# Shaping a minibinder against the toxin RelE

The target is the bacterial addiction module toxin RelE, or possibly one domain of it: MDIVITEWALQSYLELRGREFTNEEYWKNIRPDVELLKDFPSNSKFELSNFWGPCKDKSQARVPNCYKMKWHNIGPGRVQLRLLVVFSDDMAYLCQAYVKRDEKVDKRQIAKIKIRAKLIERGQVEIRGRLK

The starting design is a minibinder of 71 residues: MSFYEEARKALEEILEEAKEKKRKGLNASAEDVVFLVKEYLALVEKLGYGFTESEKRRRRAVIEILREELQ

This is the structural model for those sequences.
């Protein structure tokens, strides 16, 4: 499965790098986990709810094809990092990275991904590249 | 009417409908739509008359999707 980098993912990454995690943490802890999507769902980490799970709206309904990848205790602030991923046409779209500081932040990110998933379905997404 | 004026008018109409439905409890998505419309209005104001054709298409798609959320 190809891993697609959206403009949204790039911008959110640029906002977080050097502030919330180091380059070393990215290459050692984050990037290898993201690369597991190439063979999704083969790796057993995708069975762990503390690593991977569906996006759910405020009524607890699953948002179709939208998932979150999770890291805990990242960086000097030991933050909870999230990456939202949308599956479409046998591709994994990286859509947004954020720090979950409270539930309001998380709910706003879910509201955004619902729109972004529909934009992806309509081909209205700016693609910046693919992970290799 | 320019794309800027079209988009701004559409988003303001959606915002007012979403506020009304939020107040009346008529749509579970209404609060999220209020939040999202305010963010998209800020982007429209930032770009002004400087939209590319692909940006116009993406913004029209956003507007269409937000209207669907309020139905």

The site on RelE is rich in positive charge. Its helical part presents the basic residues R108, K112, K118 and R122 alongside the nonpolar A111, I115 and L119. Target loops add K58, Q124, V125 and E126. The binder's helix 2 lies near target R108 to I115, and its helix 3 near target K118 to Q124.

Each step mutates the current lead, meaning the best design so far. All structures, and all verdicts on whether binding rises, falls or holds, come from computation rather than measurement.

## Step 1: F35E

Binder F35, in helix 2, rests against target R108 and K112. After F35E, the binder is predicted to show a large loss in affinity relative to the starting design, which remains the lead.

The variant cannot be placed reliably on the target. Glutamate might seem a natural partner for basic residues, but arginine and lysine also have long hydrocarbon stems, and the ring probably covers these in a way a carboxylate cannot.

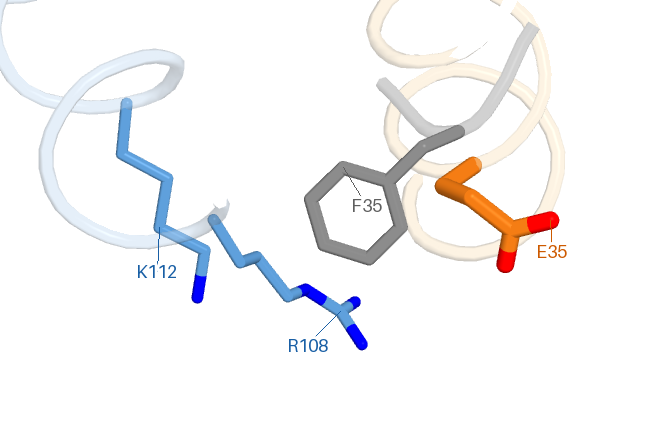
F35E beside target R108 and K112, with the old side chain in gray, the new one in orange and target residues in blue. In every panel, a dashed line is a polar contact in that particular model; only those that persist from model to model count as bonds in the text.

## Step 2: R58M and I65E

In helix 3, binder R58 touches target Q124, while binder I65 lies against target K118, L119 and R122. The R58M, I65E variant is modelled as a worse binder than the current lead and is set aside.

Its binding geometry is uncertain. Placing a charge beside target L119 is a plausible cost, although the effects of the two mutations cannot be separated.

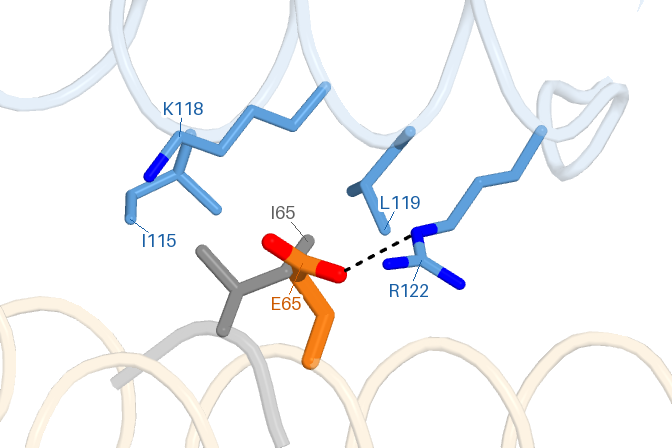
I65E with target I115, K118, L119 and R122.

## Step 3: V62A

Binder V62, in helix 3, contacts target L119. Given V62A, binding is expected to improve, and this variant becomes the current lead.

Alanine still reaches L119, and the surrounding contacts shift. Binder R58 now meets target V125, and binder L66 and E69 meet target I115. Meanwhile, binder A28 loses its backbone hydrogen bond to target K58, binder L36 leaves target I115, and binder E64 loses its salt bridge to target R122. The smaller side chain may let helix 3 settle more favorably against the nonpolar patch.

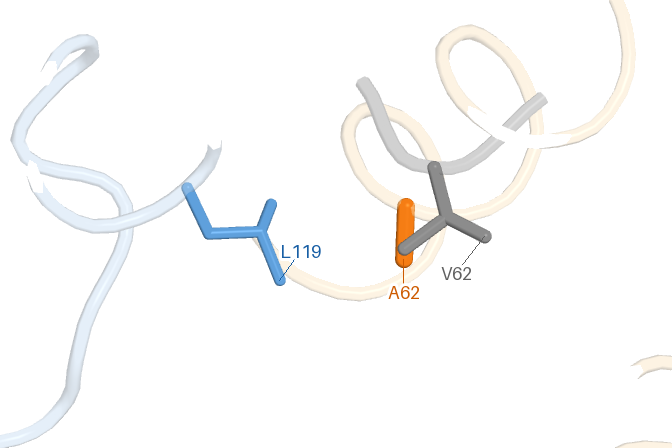
V62A next to target L119.

## Step 4: F35V

Valine replaces binder F35, the ring that lies on target R108 and K112. After F35V, predicted affinity falls far below that of the current lead, so phenylalanine stays.

No dependable pose emerges. Since both glutamate and valine fare badly, nonpolar character alone seems insufficient here. The position probably needs the reach and broad face of the ring.

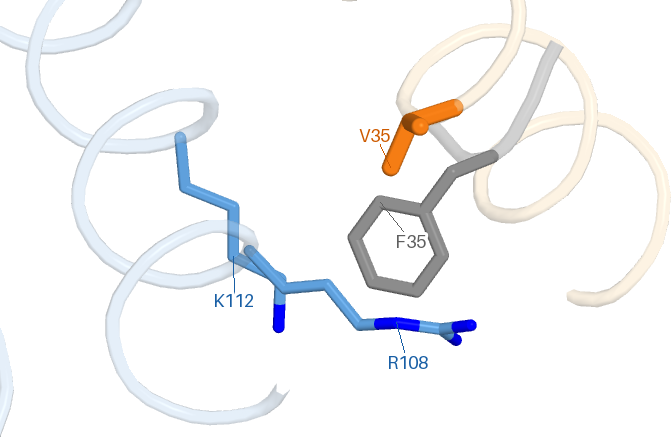
F35V with target R108 and K112.

## Step 5: E31N and D32E

In the current lead, helix 2 residues E31 and D32 form salt bridges with target K58, and D32 also touches target A111. The E31N, D32E variant is computed to be a far worse binder and is dropped.

Its new contacts cannot be assigned with confidence. One mutation removes a negative charge and the other extends an acidic side chain by a carbon, so either could upset the pairing with the lysine.

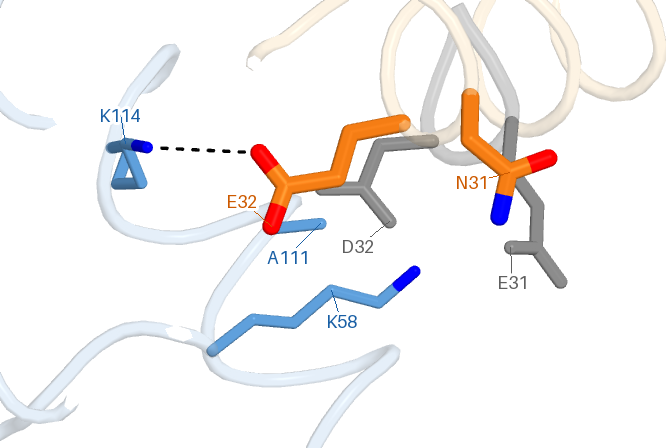
E31N and D32E near target K58, A111 and K114.

## Step 6: R57S and A61Y

On binder helix 3, R57 grazes target Q124 and A61 sits against it. Given R57S and A61Y, binding is expected to be greatly diminished, and the lead is unchanged.

The complex has no trustworthy arrangement. Tyrosine may be too bulky for the space alanine occupies, though losing the arginine could also contribute.

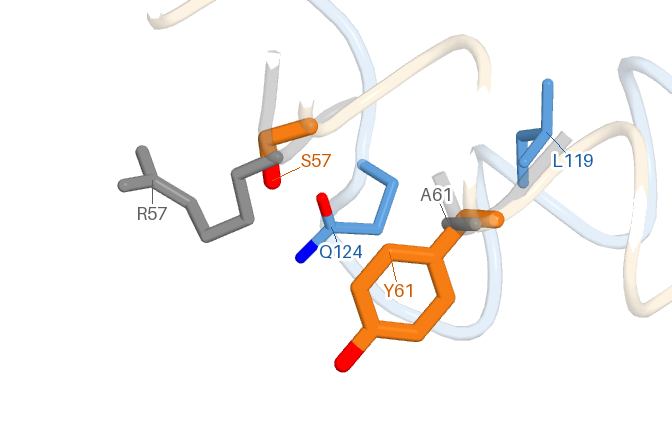
R57S and A61Y with target L119 and Q124.

## Step 7: A28D and R57F

Binder A28, in a loop, makes only glancing contact with target K58, as binder R57 does with target Q124. After A28D and R57F, the binder shows a large predicted loss in affinity, and neither mutation is kept.

There is no reliable pose to inspect, and such light original contacts do not explain the size of the loss.

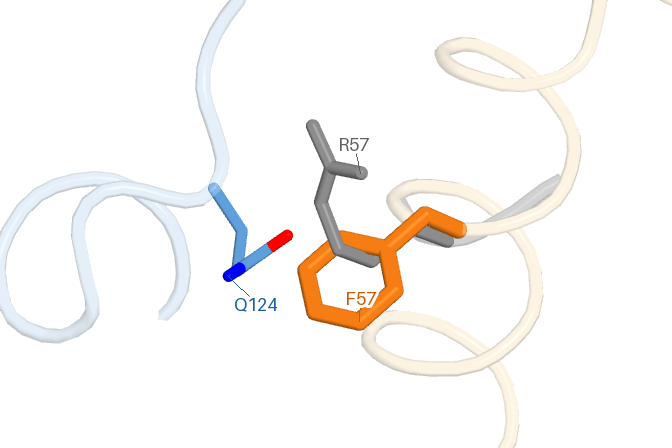
R57F beside target Q124.

## Step 8: E39Q

Binder E39, in helix 2, forms a salt bridge with target K112. The E39Q variant is predicted to be about as good a binder as the current lead, which retains E39.

Glutamine only brushes K112, while binder L36 regains contact with target I115. The salt bridge may be worth little, as is common for charge pairs exposed to water, or the recovered packing may offset its loss.

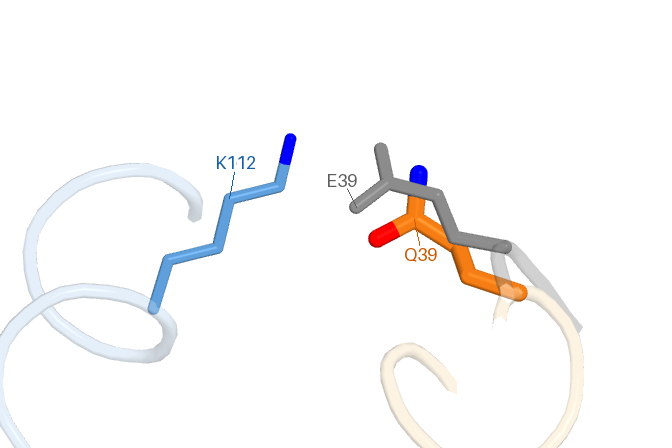
E39Q with target K112.

## Step 9: R58K and I65G

Binder R58 now runs along target Q124, V125 and E126, forming a salt bridge with E126. Binder I65 nestles among target I115, K118, L119 and R122. Given R58K and I65G, much weaker binding is expected, and the lead stands.

The variant finds no convincing placement. Lysine preserves the charge, whereas glycine removes a central nonpolar side chain and tends to destabilize helices. That makes I65G the likelier cause, but it is not tested alone.

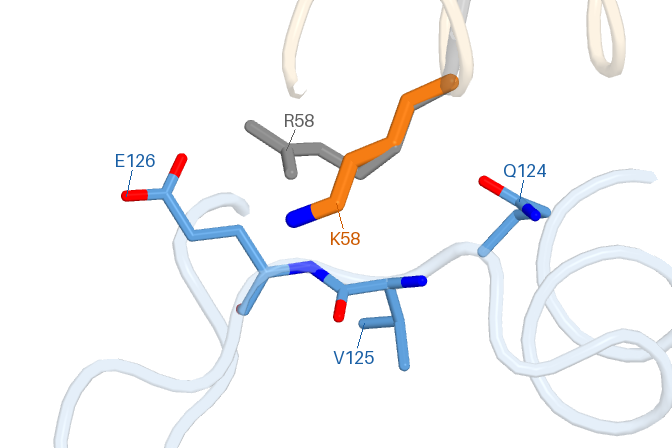
R58K, laid onto the earlier design's pose, with target Q124, V125 and E126.

## Step 10: R58I

Here binder R58 changes alone, from an arginine that contacts target Q124 and V125 and pairs with target E126. After R58I, the binder is predicted to show a large gain in affinity. The new lead carries V62A and R58I.

Isoleucine keeps the contacts with Q124 and V125 but gives up E126. Target I115 gains contact with binder L36 and loses it with binder E69. A compact nonpolar side chain probably suits V125 better, and removing a positive charge may ease the approach to a basic site.

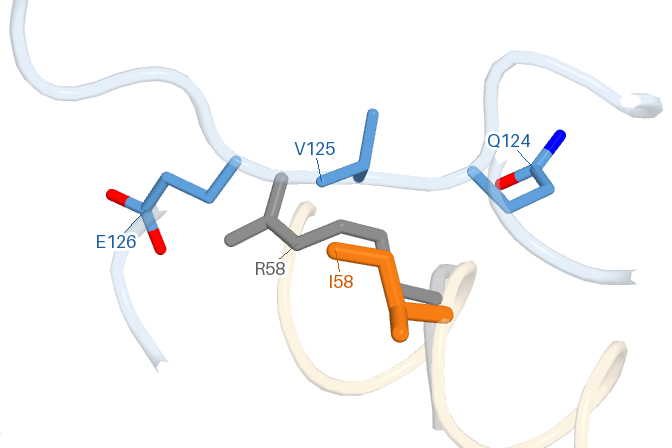
R58I against target Q124, V125 and E126.

## Step 11: E68S and E69A

Near the end of helix 3, binder E68 forms a salt bridge with target R122, and binder E69 with target K118. The E68S, E69A variant is modelled as a far worse binder than the current lead and is discarded.

Neither new residue keeps a lasting contact with RelE. The glutamates probably secure this end of the helix against the target's positive charges.

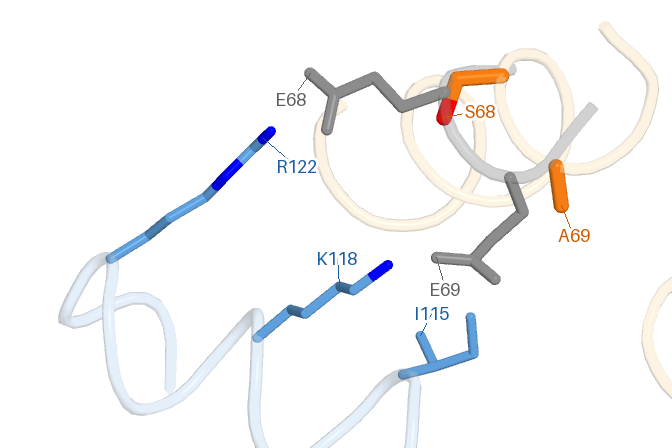
E68S and E69A with target I115, K118 and R122.

## Step 12: L36I

Binder L36, in helix 2, fits against target A111, K112 and I115. Given L36I, binding is expected to fall sharply, so the lead stays as it is.

Isoleucine touches A111 and I115 but no longer K112. Moving the branch point closer to the backbone may alter how the helix sits, although this modest change in contacts does not fully explain so large an effect.

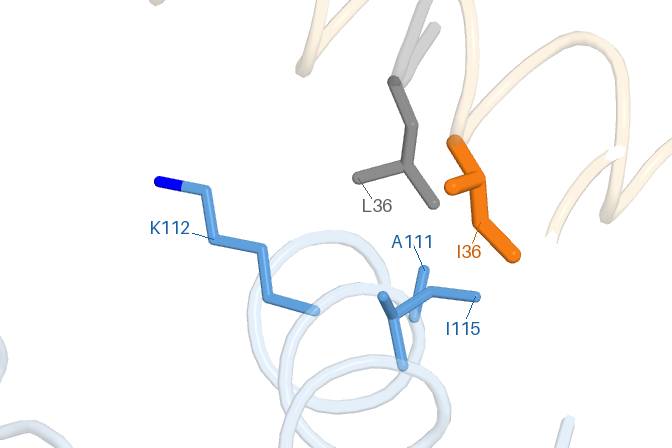
L36I among target A111, K112 and I115.

## Step 13: A61G and E68I

In helix 3, binder A61 touches target Q124 and binder E68 pairs with target R122. After A61G and E68I, computed affinity is far below that of the current lead, and both mutations are left behind.

The bound arrangement is uncertain. Glycine may loosen the helix, and isoleucine cannot form a salt bridge, so either or both could be responsible.

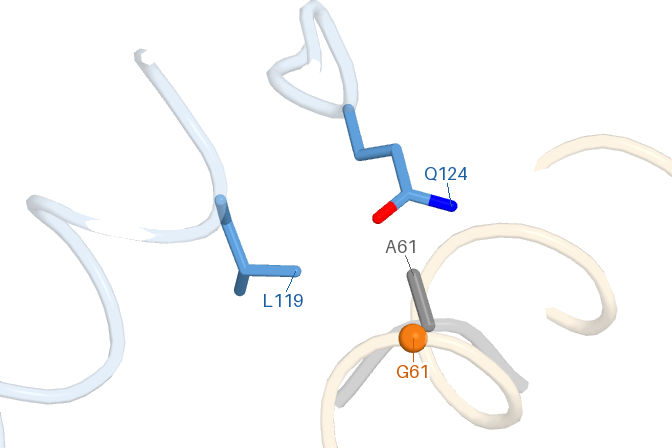
A61G near target L119 and Q124.

## Step 14: E68S

Binder E68, the partner of target R122, now changes by itself. The E68S variant is predicted to be a worse binder than the current lead and is not kept.

Serine makes no persistent contact with the target, which suggests that the salt bridge is useful. The loss is smaller than in step 11, implying that E69A adds a cost of its own there.

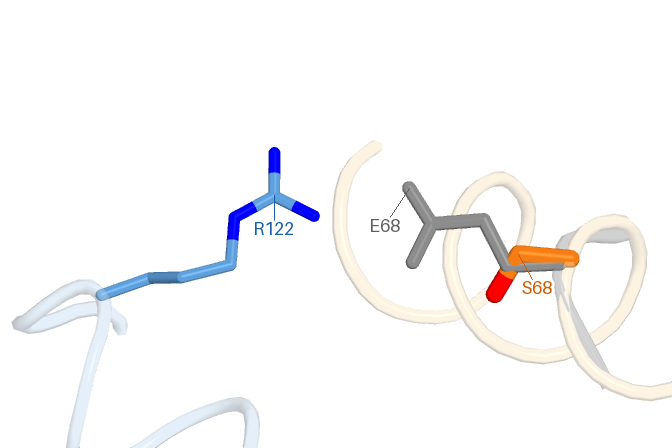
E68S beside target R122.

## Step 15: A28N and L36I

In the current lead, loop residue A28 has no stable contact with RelE, while binder L36 touches target A111, K112 and I115. Given A28N and L36I, binding is expected to improve, and both mutations join the lead.

Binder N28 makes a backbone hydrogen bond with target K58, and binder I36 again meets target A111 and I115. Only A28N distinguishes this variant from that of step 12, so it accounts for the recovery, perhaps by favoring a loop shape that anchors helix 2. Whether I36 is preferable to leucine once N28 is present remains untested.

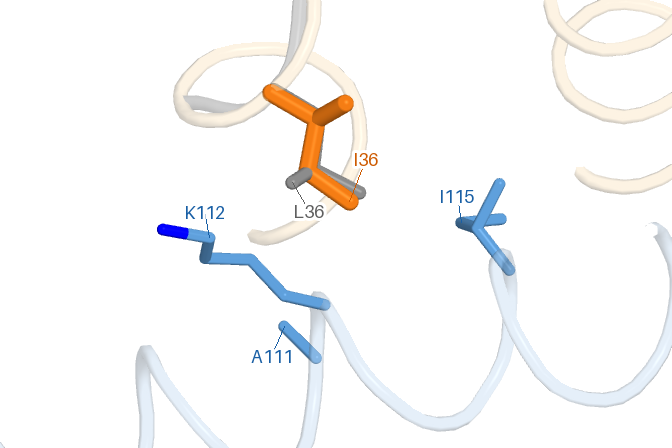
L36I with target A111, K112 and I115.

## Step 16: L43Q and E55Q

Neither binder L43, in helix 2, nor binder E55, in helix 3, touches the target consistently. After L43Q and E55Q, the binder shows a predicted gain in affinity, and both are carried forward.

Binder Q43 still has no regular contact, Q55 lightly touches target E126, and binder I58 now reaches E126 as well. Neutralizing position 55 may relieve repulsion from that acidic residue, but neither mutation can be credited alone.

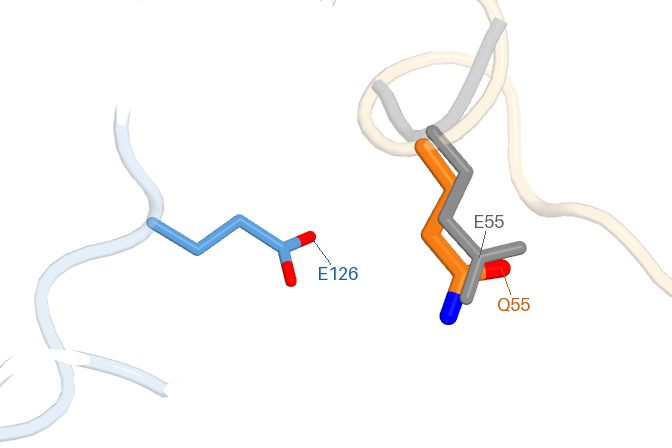
E55Q near target E126.

## The final design

The best design overall comes from step 16: MSFYEEARKALEEILEEAKEKKRKGLNNSAEDVVFIVKEYLAQVEKLGYGFTESQKRIRRAAIEILREELQ

It carries A28N, L36I, L43Q, E55Q, R58I and V62A, and is predicted to bind far better than the starting design. Its confidently modelled interface also includes hydrogen bonds from binder S54 to target E126 and from binder R57 to target Q124. Here binder I36 touches target A111 and K112, so its exact partners vary between models.

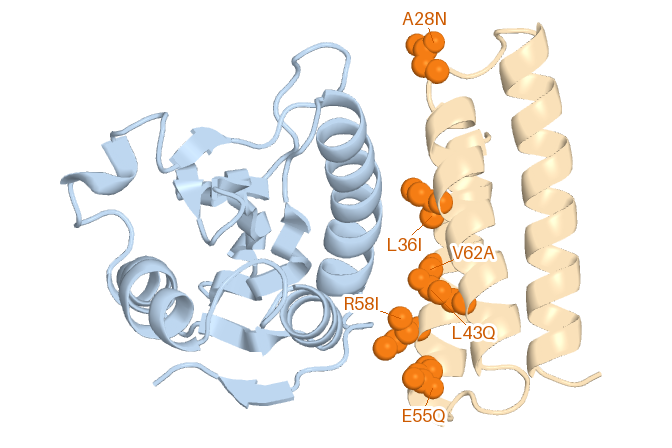
The whole final complex, with the target in pale blue, the binder in pale orange and side chains that differ from the start as orange spheres.

## What RelE wants from a binder

The predictions favor a nonpolar center with carefully sized side chains. On the binder, that means an aromatic ring at 35 across target R108 and K112, a small alanine at 62 against target L119, and isoleucine at 58 along target Q124 to E126. Binder I65 and L66 cover target I115, and binder A61 fits against target Q124, although the evidence for 61 and 65 comes only from paired mutations and 66 is never varied. Binder position 36 takes leucine, or isoleucine when accompanied by N28.

Around this center, they favor acidic binder residues facing basic target ones: E68 opposite R122, E69 opposite K118, and probably D32 opposite K58, which also receives a backbone hydrogen bond from binder N28. The charge at binder 39 appears dispensable, and neutral residues seem to suit the area near target E126.

The changes to avoid are shrinking or charging binder F35, removing the acids at 68 and 69, and introducing I36 on its own. More tentatively, the predictions also disfavor glycine in helix 3, bulk at 61 and charge at 65.